Target, the UPF0738 protein D0469_13030 from Bacillaceae: MKQKVTIAKAEWRGSELALVPGNETDLSVLKPKGQLLVDSDGLSFIYITEDDEDYIYISLPEAIWPELNVALRENSSVVAVSGGTQLELIGIHSELEYLIENIKGNGNYGEELVKRVEEIFFAESEF

Starting minibinder: MSERVERLFEEIAEDVFSSGKDDFEEVKAVVEAYVDANVEDEKEKRPYKRLLLSLIMFYLEKQSQ

Here is the predicted structure of the unmutated complex.
């Protein structure tokens, strides 16, 4: 991964889900690309951004997935925040919805990744 | 992992590694070309592209460690 910003915690600011990087980051230089990838070994989703020179990957580790699921189900805005700067993760709802459906039951993504996605994003569907 | 996905992964990884490509757009272009050439069902192309792009990007990350 060339450059990566790892989200350390997710906090609610009213109806908005704030994702806080572990290291202070100037988010004002980043442009959101609206695309998610899956890091199966890292048990994380990767949201793609870019600055003027390169692609910058925002890592969304499984620890924050329960809050991402709530934001997905409630259609809440998801915003990265750091040091007085912020970045809305545009397109994340449609991307996440697409990915979790494609990962469900799909061993190509790896057994543990699939298990965690099913447990966190699909647990309530059995009612 | 399915035999088809494993085979495509290995072919793409070899191509990307031997060419020295590590930029996101360069790798994405290679993945898309291989999927377009090897997956005939249009409905399967997008899922295969997303899966293989993810697999290749993080394989490359491991190789750089």
């Amino acid at each position: 991964m060339k450059q990566k910003v790892t989200i350390a915690k997710a906090e609610w600011r009213g109806s908005e889900l704030a994702l806080v990087p572990g290291n202070e980051t100037d988010l004002s230089v980043l442009k959101p690309k609206g695309q998610l990838l899956v890091d199966s070994d890292g048990l994380s989703f990767i949201y793609i951004t870019e600055d003027d020179e390169d692609y910058i990957y925002i890592s969304l580790p499984e620890a924050i997935w329960p809050e991402l699921n709530v934001a997905l189900r409630e259609n809440s805005s998801v915003v990265a925040v750091s040091g007085g700067t912020q970045l809305e993760l545009i397109g994340i709802h449609s991307e996440l919805e697409y990915l979790i459906e494609n990962i469900k039951g799909n061993g190509n993504y790896g057994e543990e990744l699939v298990k965690r996605v099913e447990e966190i994003f699909f647990a309530e569907s059995e009612f | 992992m399915s035999e088809r996905v494993e085979r495509l992964f290995e072919e793409i990884a070899e191509d990307v590694f031997s060419s020295g490509k590590d930029d996101f757009e360069e790798v994405k272009a290679v993945v898309e070309a291989y999927v377009d050439a090897n997956v005939e069902d249009e409905k399967e192309k997008r899922p295969y592209k997303r899966l293989l792009l993810s697999l290749i990007m993080f394989y490359l990350e491991k190789q750089s460690q």

The site combines a strand surface, including target L36 to D39, I46, I48 and Y55, with a helical patch bearing target Y98, L99, N108 and Y109. The 65-residue binder lays helix 3 across both, while helix 2 meets target I48 and Y55 and the binder's N-terminus reaches target N108.

All structures and binding outcomes here are a model's in silico predictions, not measurements. Each step edits the parent sequence, the best binder so far.

## Step 1: L53P

With L53P, predicted affinity decreases sharply. Binder L53 rests against target L37 from within helix 3, whereas the proline variant cannot be placed reliably on the target. Proline lacks a backbone amide hydrogen and probably disrupts the helix. The edit is dropped.

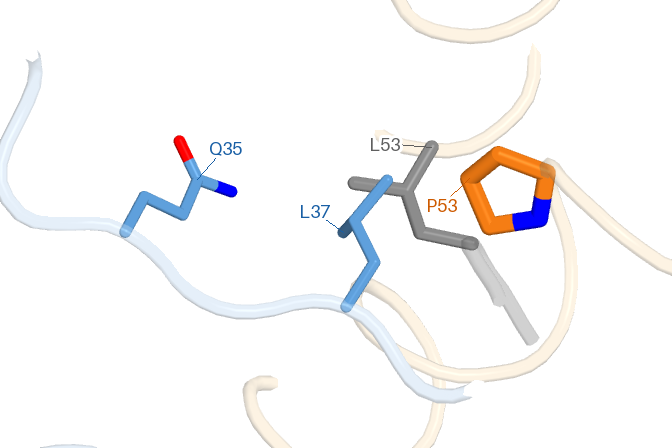
L53P near target Q35 and L37, with the old side chain gray, the new one orange and target residues blue. These views use one predicted model apiece and draw its polar contacts as dashes; some don't hold up in repeat predictions, and the text doesn't count them.

## Step 2: L51F

L51F ranks lower than the parent sequence. The leucine, in helix 3, lies against target N108 and Y109; with phenylalanine, the binding geometry becomes uncertain. A larger, rigid ring may not fit there, and leucine stays.

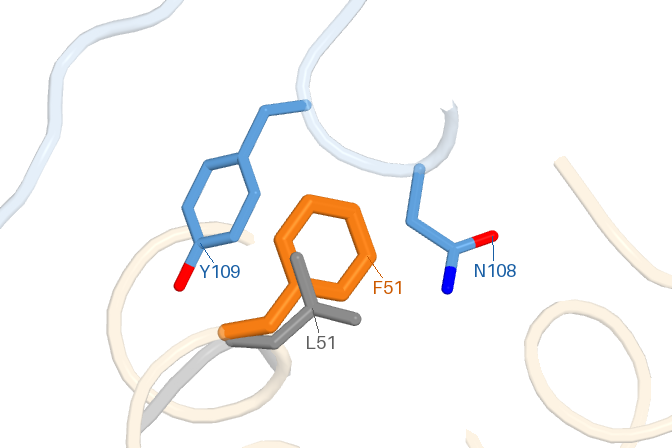
L51F beside target N108 and Y109.

## Step 3: F58M

F58M comes out far ahead in the prediction and is carried forward. On helix 3, phenylalanine touches target M1, V38, D39 and I46. Methionine keeps only D39 and I46, while binder E61 gains contact with target Y57. The flexible side chain may let the helix settle better against the strands, even though it touches less.

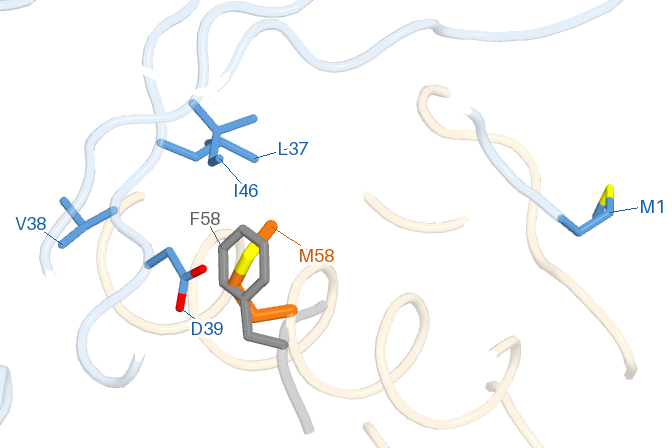
F58M among target M1, L37, V38, D39 and I46.

## Step 4: D23T

D23T leaves predicted affinity essentially unchanged and is not kept. Either residue in this binder loop only grazes target Y55. Binder M57 gains contacts with target Y55 and Y57, and binder V5 loses its packing against target N108, without net benefit.

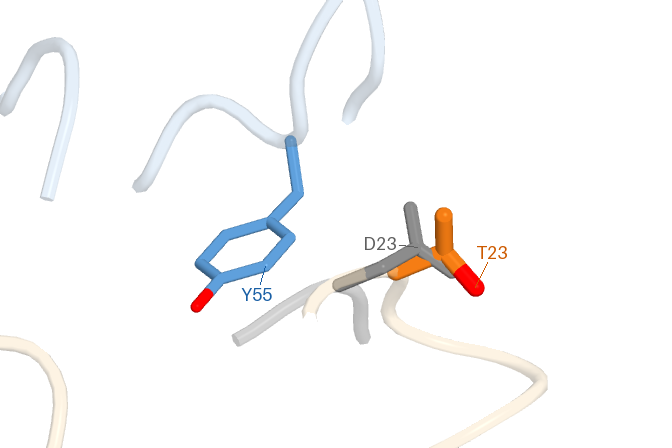
D23T near target Y55.

## Step 5: S2N

The predicted effect of S2N is neutral. Both residues link the binder's N-terminal loop to target N108 by a backbone hydrogen bond, which plausibly depends little on this side chain. Serine remains.

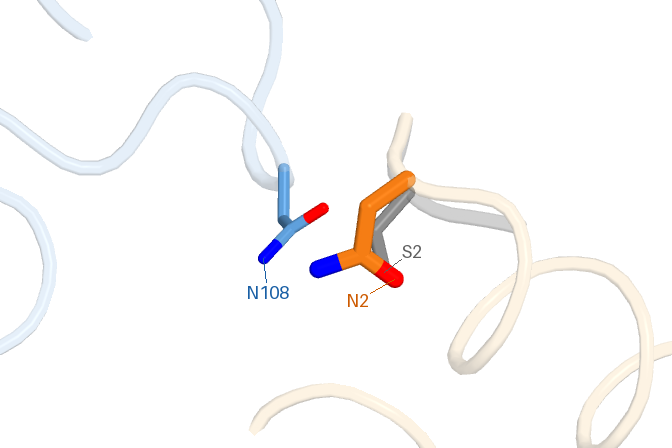
S2N beside target N108.

## Step 6: D23Y and R46W

Together, D23Y and R46W rank level with the parent sequence. The loop tyrosine forms a hydrogen bond to target E50, and the tryptophan in helix 3 extends arginine's contact with target Y98 to L99 and N102. Binder R50, however, stops packing against target Y98, which may offset these gains. Neither edit is retained.

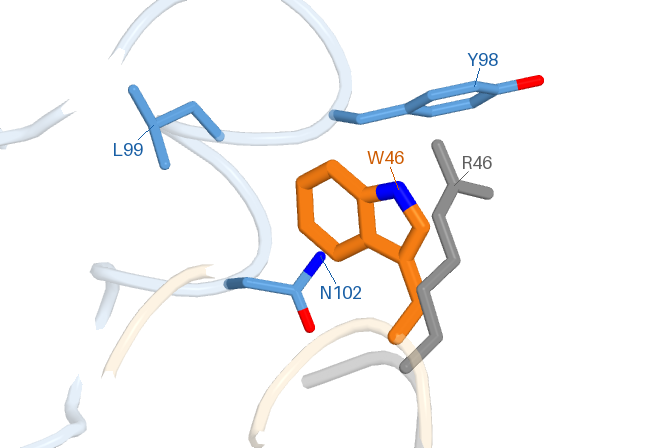
R46W with target Y98, L99 and N102.

## Step 7: S54L

S54L underperforms badly in silico and is discarded. In the middle of helix 3, serine sits against target V38 and hydrogen-bonds to its backbone. Leucine yields no dependable model of the complex. Its side chain cannot make that bond and is probably too bulky for so close an approach.

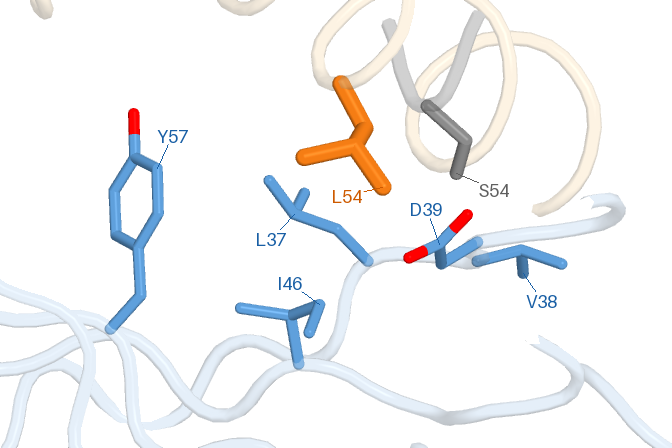
S54L facing target L37, V38, D39, I46 and Y57.

## Step 8: P47S and R50V

Predicted affinity increases with P47S and R50V, and both join the parent sequence. Where proline only brushes target Y98 and N102, serine makes a backbone hydrogen bond with Y98 and a hydrogen bond to N102. Valine makes only light contacts, giving up arginine's bond to the target L36 backbone, salt bridge to E95 and packing against Y98. Binder M57 also engages target Y55 and Y57.

Removing a proline and a long side chain may seat helix 3 better, but the two contributions cannot be separated.

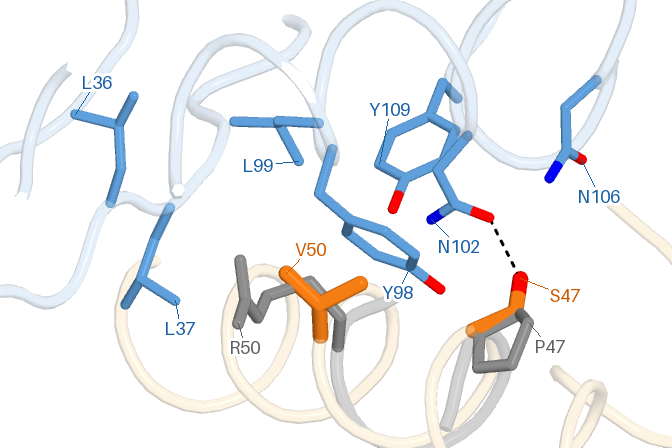
R50V and P47S with target L36, L37, Y98, L99, N102, N106 and Y109.

## Step 9: F24Y

F24Y makes no appreciable difference to the prediction. Either ring on helix 2 lies against target Q35, I48 and Y55. The added hydroxyl bonds to target Q35, but binder K28 loses its own bond to that residue, suggesting a simple exchange of partners. The backbone bond between binder M57 and target Y57 also goes. Phenylalanine stays.

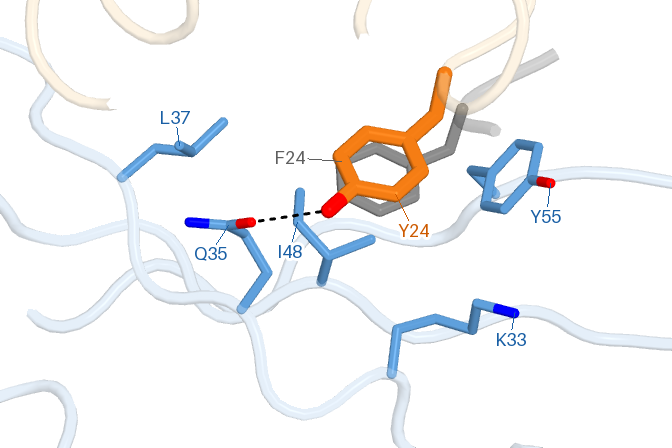
F24Y among target K33, Q35, L37, I48 and Y55.

## Step 10: F24Y and L51A

Paired with L51A, F24Y comes out behind in the prediction, and both are dropped. Tyrosine again bonds to target Q35. Alanine retains contact with target Y109 and adds a backbone hydrogen bond there, but loses leucine's packing against N108. Since F24Y alone is neutral, L51A is the likely cause: alanine seems too small where phenylalanine seems too large.

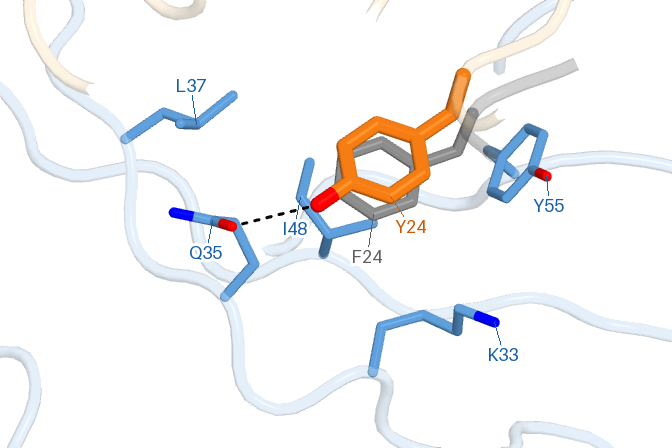
F24Y with target K33, Q35, L37, I48 and Y55.

## Step 11: E25I

E25I ranks about even with the parent sequence and is not adopted. The helix 2 glutamate forms a salt bridge with target K33, while isoleucine finds no lasting partner. That ion pair apparently contributes little, as is common when water competes for the charges.

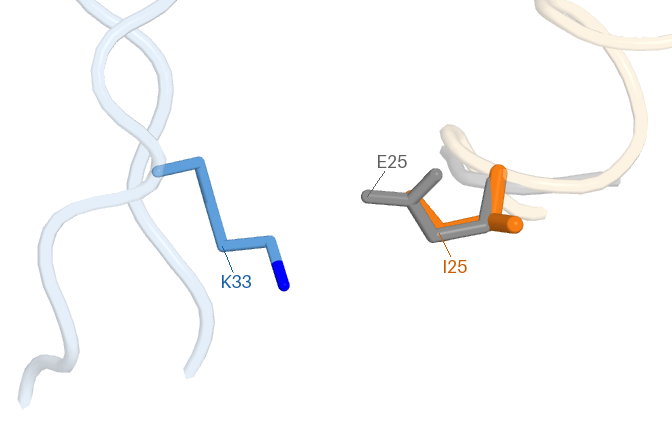
E25I near target K33.

## Step 12: R46T and S47D

The predicted effect of R46T with S47D is negative. Threonine preserves arginine's contact with target Y98. Aspartate bonds to Y98 too, but only rests against target N102, where serine makes a hydrogen bond. Losing that bond or partly burying a charge could be costly, although neither helix 3 edit is tested alone. The parent sequence stands.

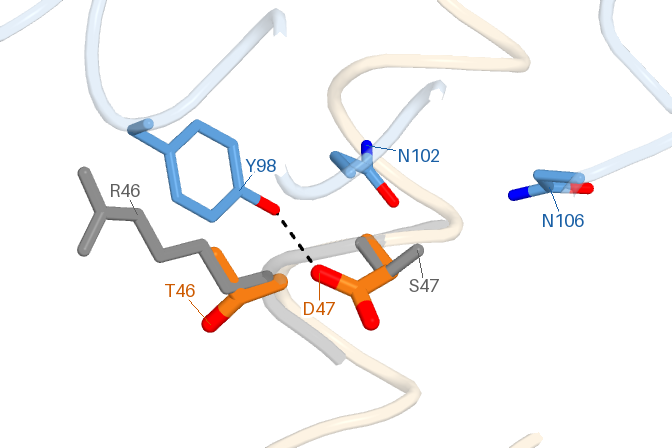
S47D and R46T beside target Y98, N102 and N106.

## Step 13: E25D

Predicted affinity holds steady with E25D. The shorter acid maintains the salt bridge to target K33, and binder E61 picks up contact with target M1. This helix 2 position again appears tolerant, and glutamate stays.

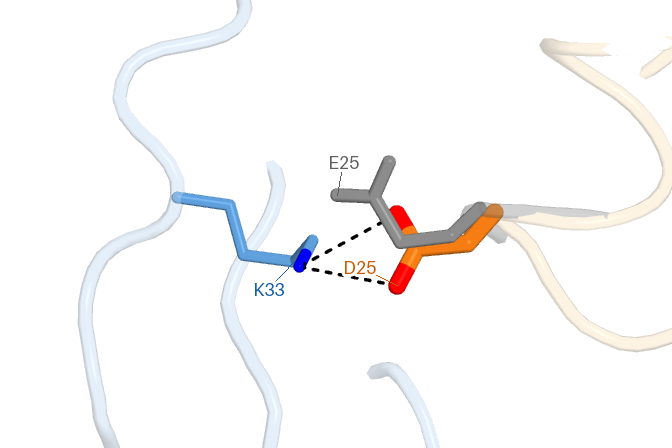
E25D near target K33.

## Step 14: S47F

S47F ranks far lower and is rejected. Phenylalanine keeps the backbone bond with target Y98 and lies against N102 and N106, but serine's hydrogen bond to N102 disappears. Binder M1 also loses contact with target N108, and new packing elsewhere does not compensate. Together with the aspartate variant, this suggests a preference for a small, neutral hydrogen-bonding residue.

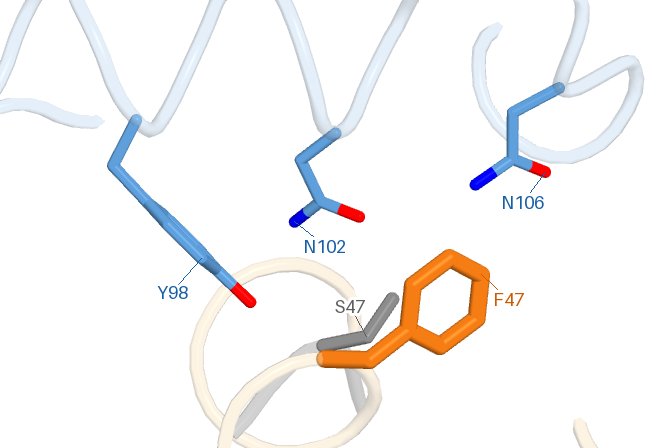
S47F against target Y98, N102 and N106.

## Step 15: V5K and K28E

The combination of V5K and K28E underperforms in silico, so neither is kept. In helix 1, lysine skims target N108 just as valine does. In helix 2, glutamate forfeits lysine's hydrogen bond to target Q35. Binder E25 loses its salt bridge and binder M57 loosens from target Y55 and Y57, although binder R46 now pairs with target E95. The charge reversal may unsettle the strand contacts, but V5K could share the responsibility.

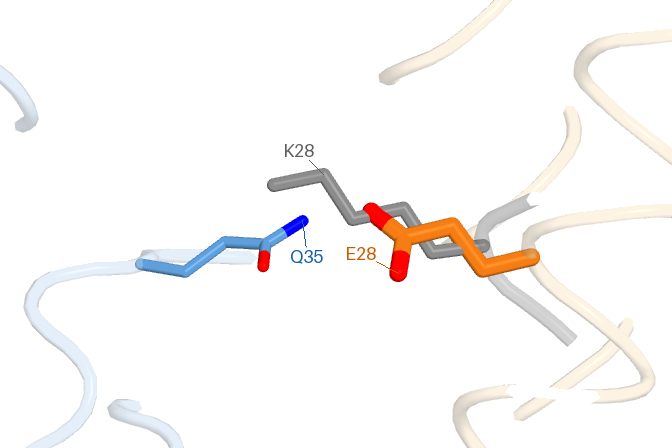
K28E near target Q35.

## Step 16: S2N

On the current parent sequence, S2N again produces a tie in the prediction. The backbone hydrogen bond to target N108 persists with either residue, and serine is retained.

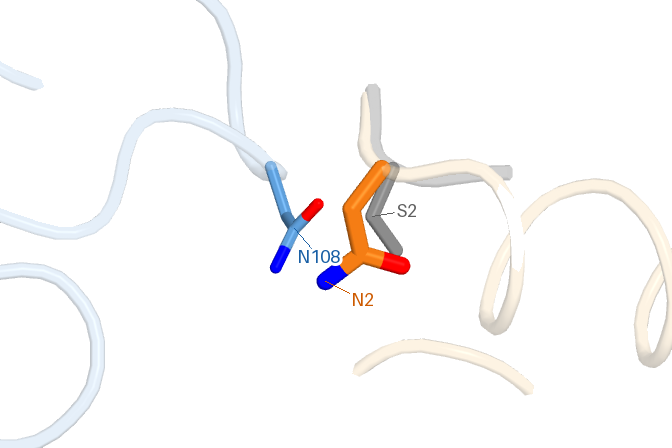
S2N next to target N108.

## Step 17: S54N and M58I

Predicted affinity decreases steeply with S54N and M58I. Asparagine still bonds to the target V38 backbone, but its packing shifts from V38 to L37. Isoleucine touches target D39 without reaching I46 and Y57 as methionine does. Helix 2 also loses polar links to target K33 and Q35. Extra bulk at binder position 54, branching at 58, or both may displace helix 3. Both edits are discarded.

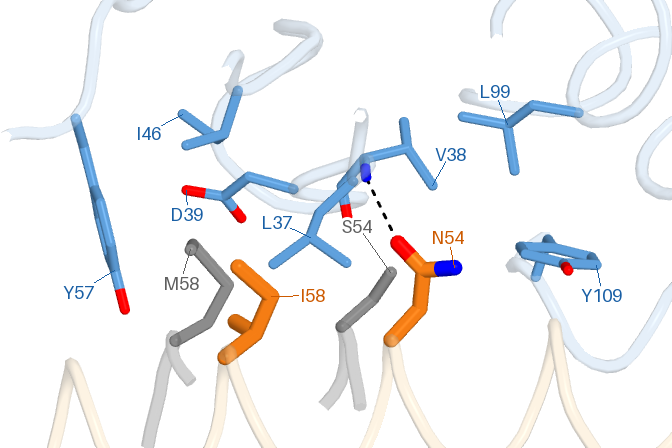
M58I and S54N with target L37, V38, D39, I46, Y57, L99 and Y109.

## Step 18: D23E and L53H

D23E with L53H has little net predicted effect and is not carried forward. The loop residue, formerly just grazing target Y55, now brings its negative charge near target D54. Histidine preserves leucine's contact with target L37, while binder M57 loses its contacts with target Y55 and Y57 and binder F24, S47 and V50 gain others. Histidine's apparent acceptability suggests that proline's penalty here comes from the backbone.

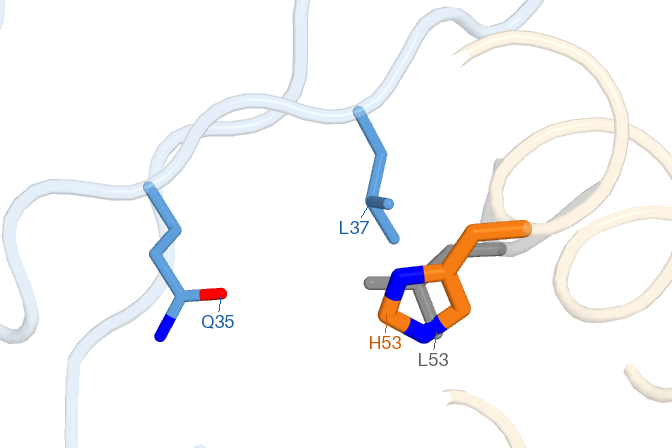
L53H beside target Q35 and L37.

## Step 19: E61Y

E61Y outperforms the parent sequence in silico and is kept. Near the end of helix 3, glutamate pairs with target K4 and touches Y57, but also sits close to the negatively charged target D39. Tyrosine instead lies against target K2, K4 and Y57. Binder S64 gains contact with target M1 and a bond to the K2 backbone, and binder L53 reaches target Q35. Relief of repulsion and broader packing probably outweigh the lost salt bridge.

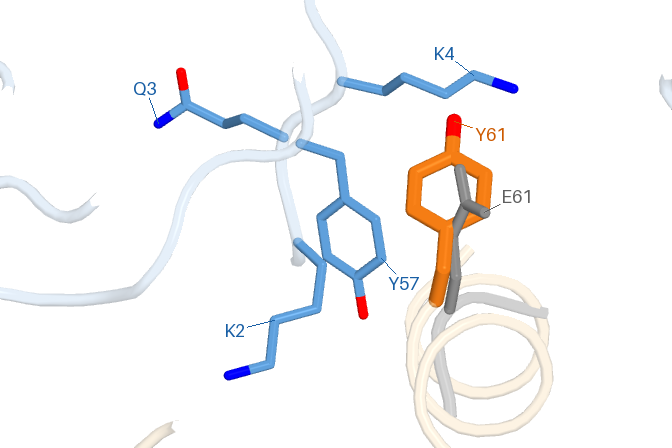
E61Y among target K2, Q3, K4 and Y57.

## The resulting design

The best design carries P47S, R50V, F58M and E61Y, and ranks far higher than the starting binder in the prediction.

Final sequence: MSERVERLFEEIAEDVFSSGKDDFEEVKAVVEAYVDANVEDEKEKRSYKVLLLSLIMMYLYKQSQ

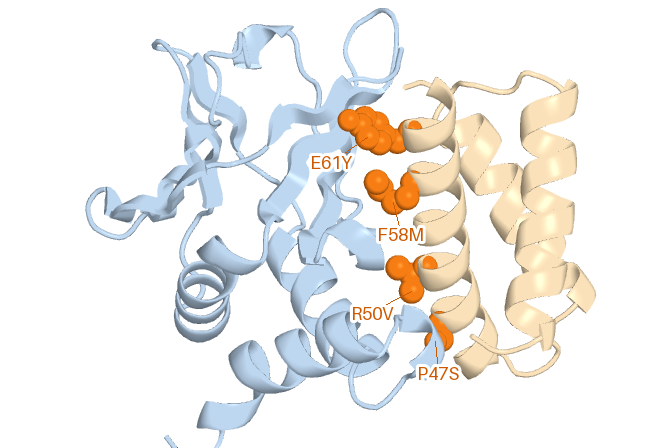
The final complex, with the target pale blue, the binder pale orange and side chains that differ from the start as orange spheres.

The predictions favor an unbroken helix 3 with closely fitted side chains. Serine suits binder position 47, bonding to target Y98 and N102, and position 54, against the target V38 backbone. Valine at binder position 50 is favored in company with S47. Medium-sized hydrophobic residues do best at binder positions 51 and 58: leucine against target N108 and Y109, and flexible methionine over target D39 and I46. At binder position 61, tyrosine is preferred to glutamate.

Binder L53 and M57 cover target L37, and helix 2 adds an aromatic ring at 24 and a lysine at 28 that may be worth preserving. Binder positions 2, 23 and 25 tolerate the edits tried. The predictions argue against proline at 53, bulky residues at 47 or 54, and a much larger or smaller residue at 51. Less certainly, because these edits come in pairs, they also disfavor acids at 28 or 47 and isoleucine at 58.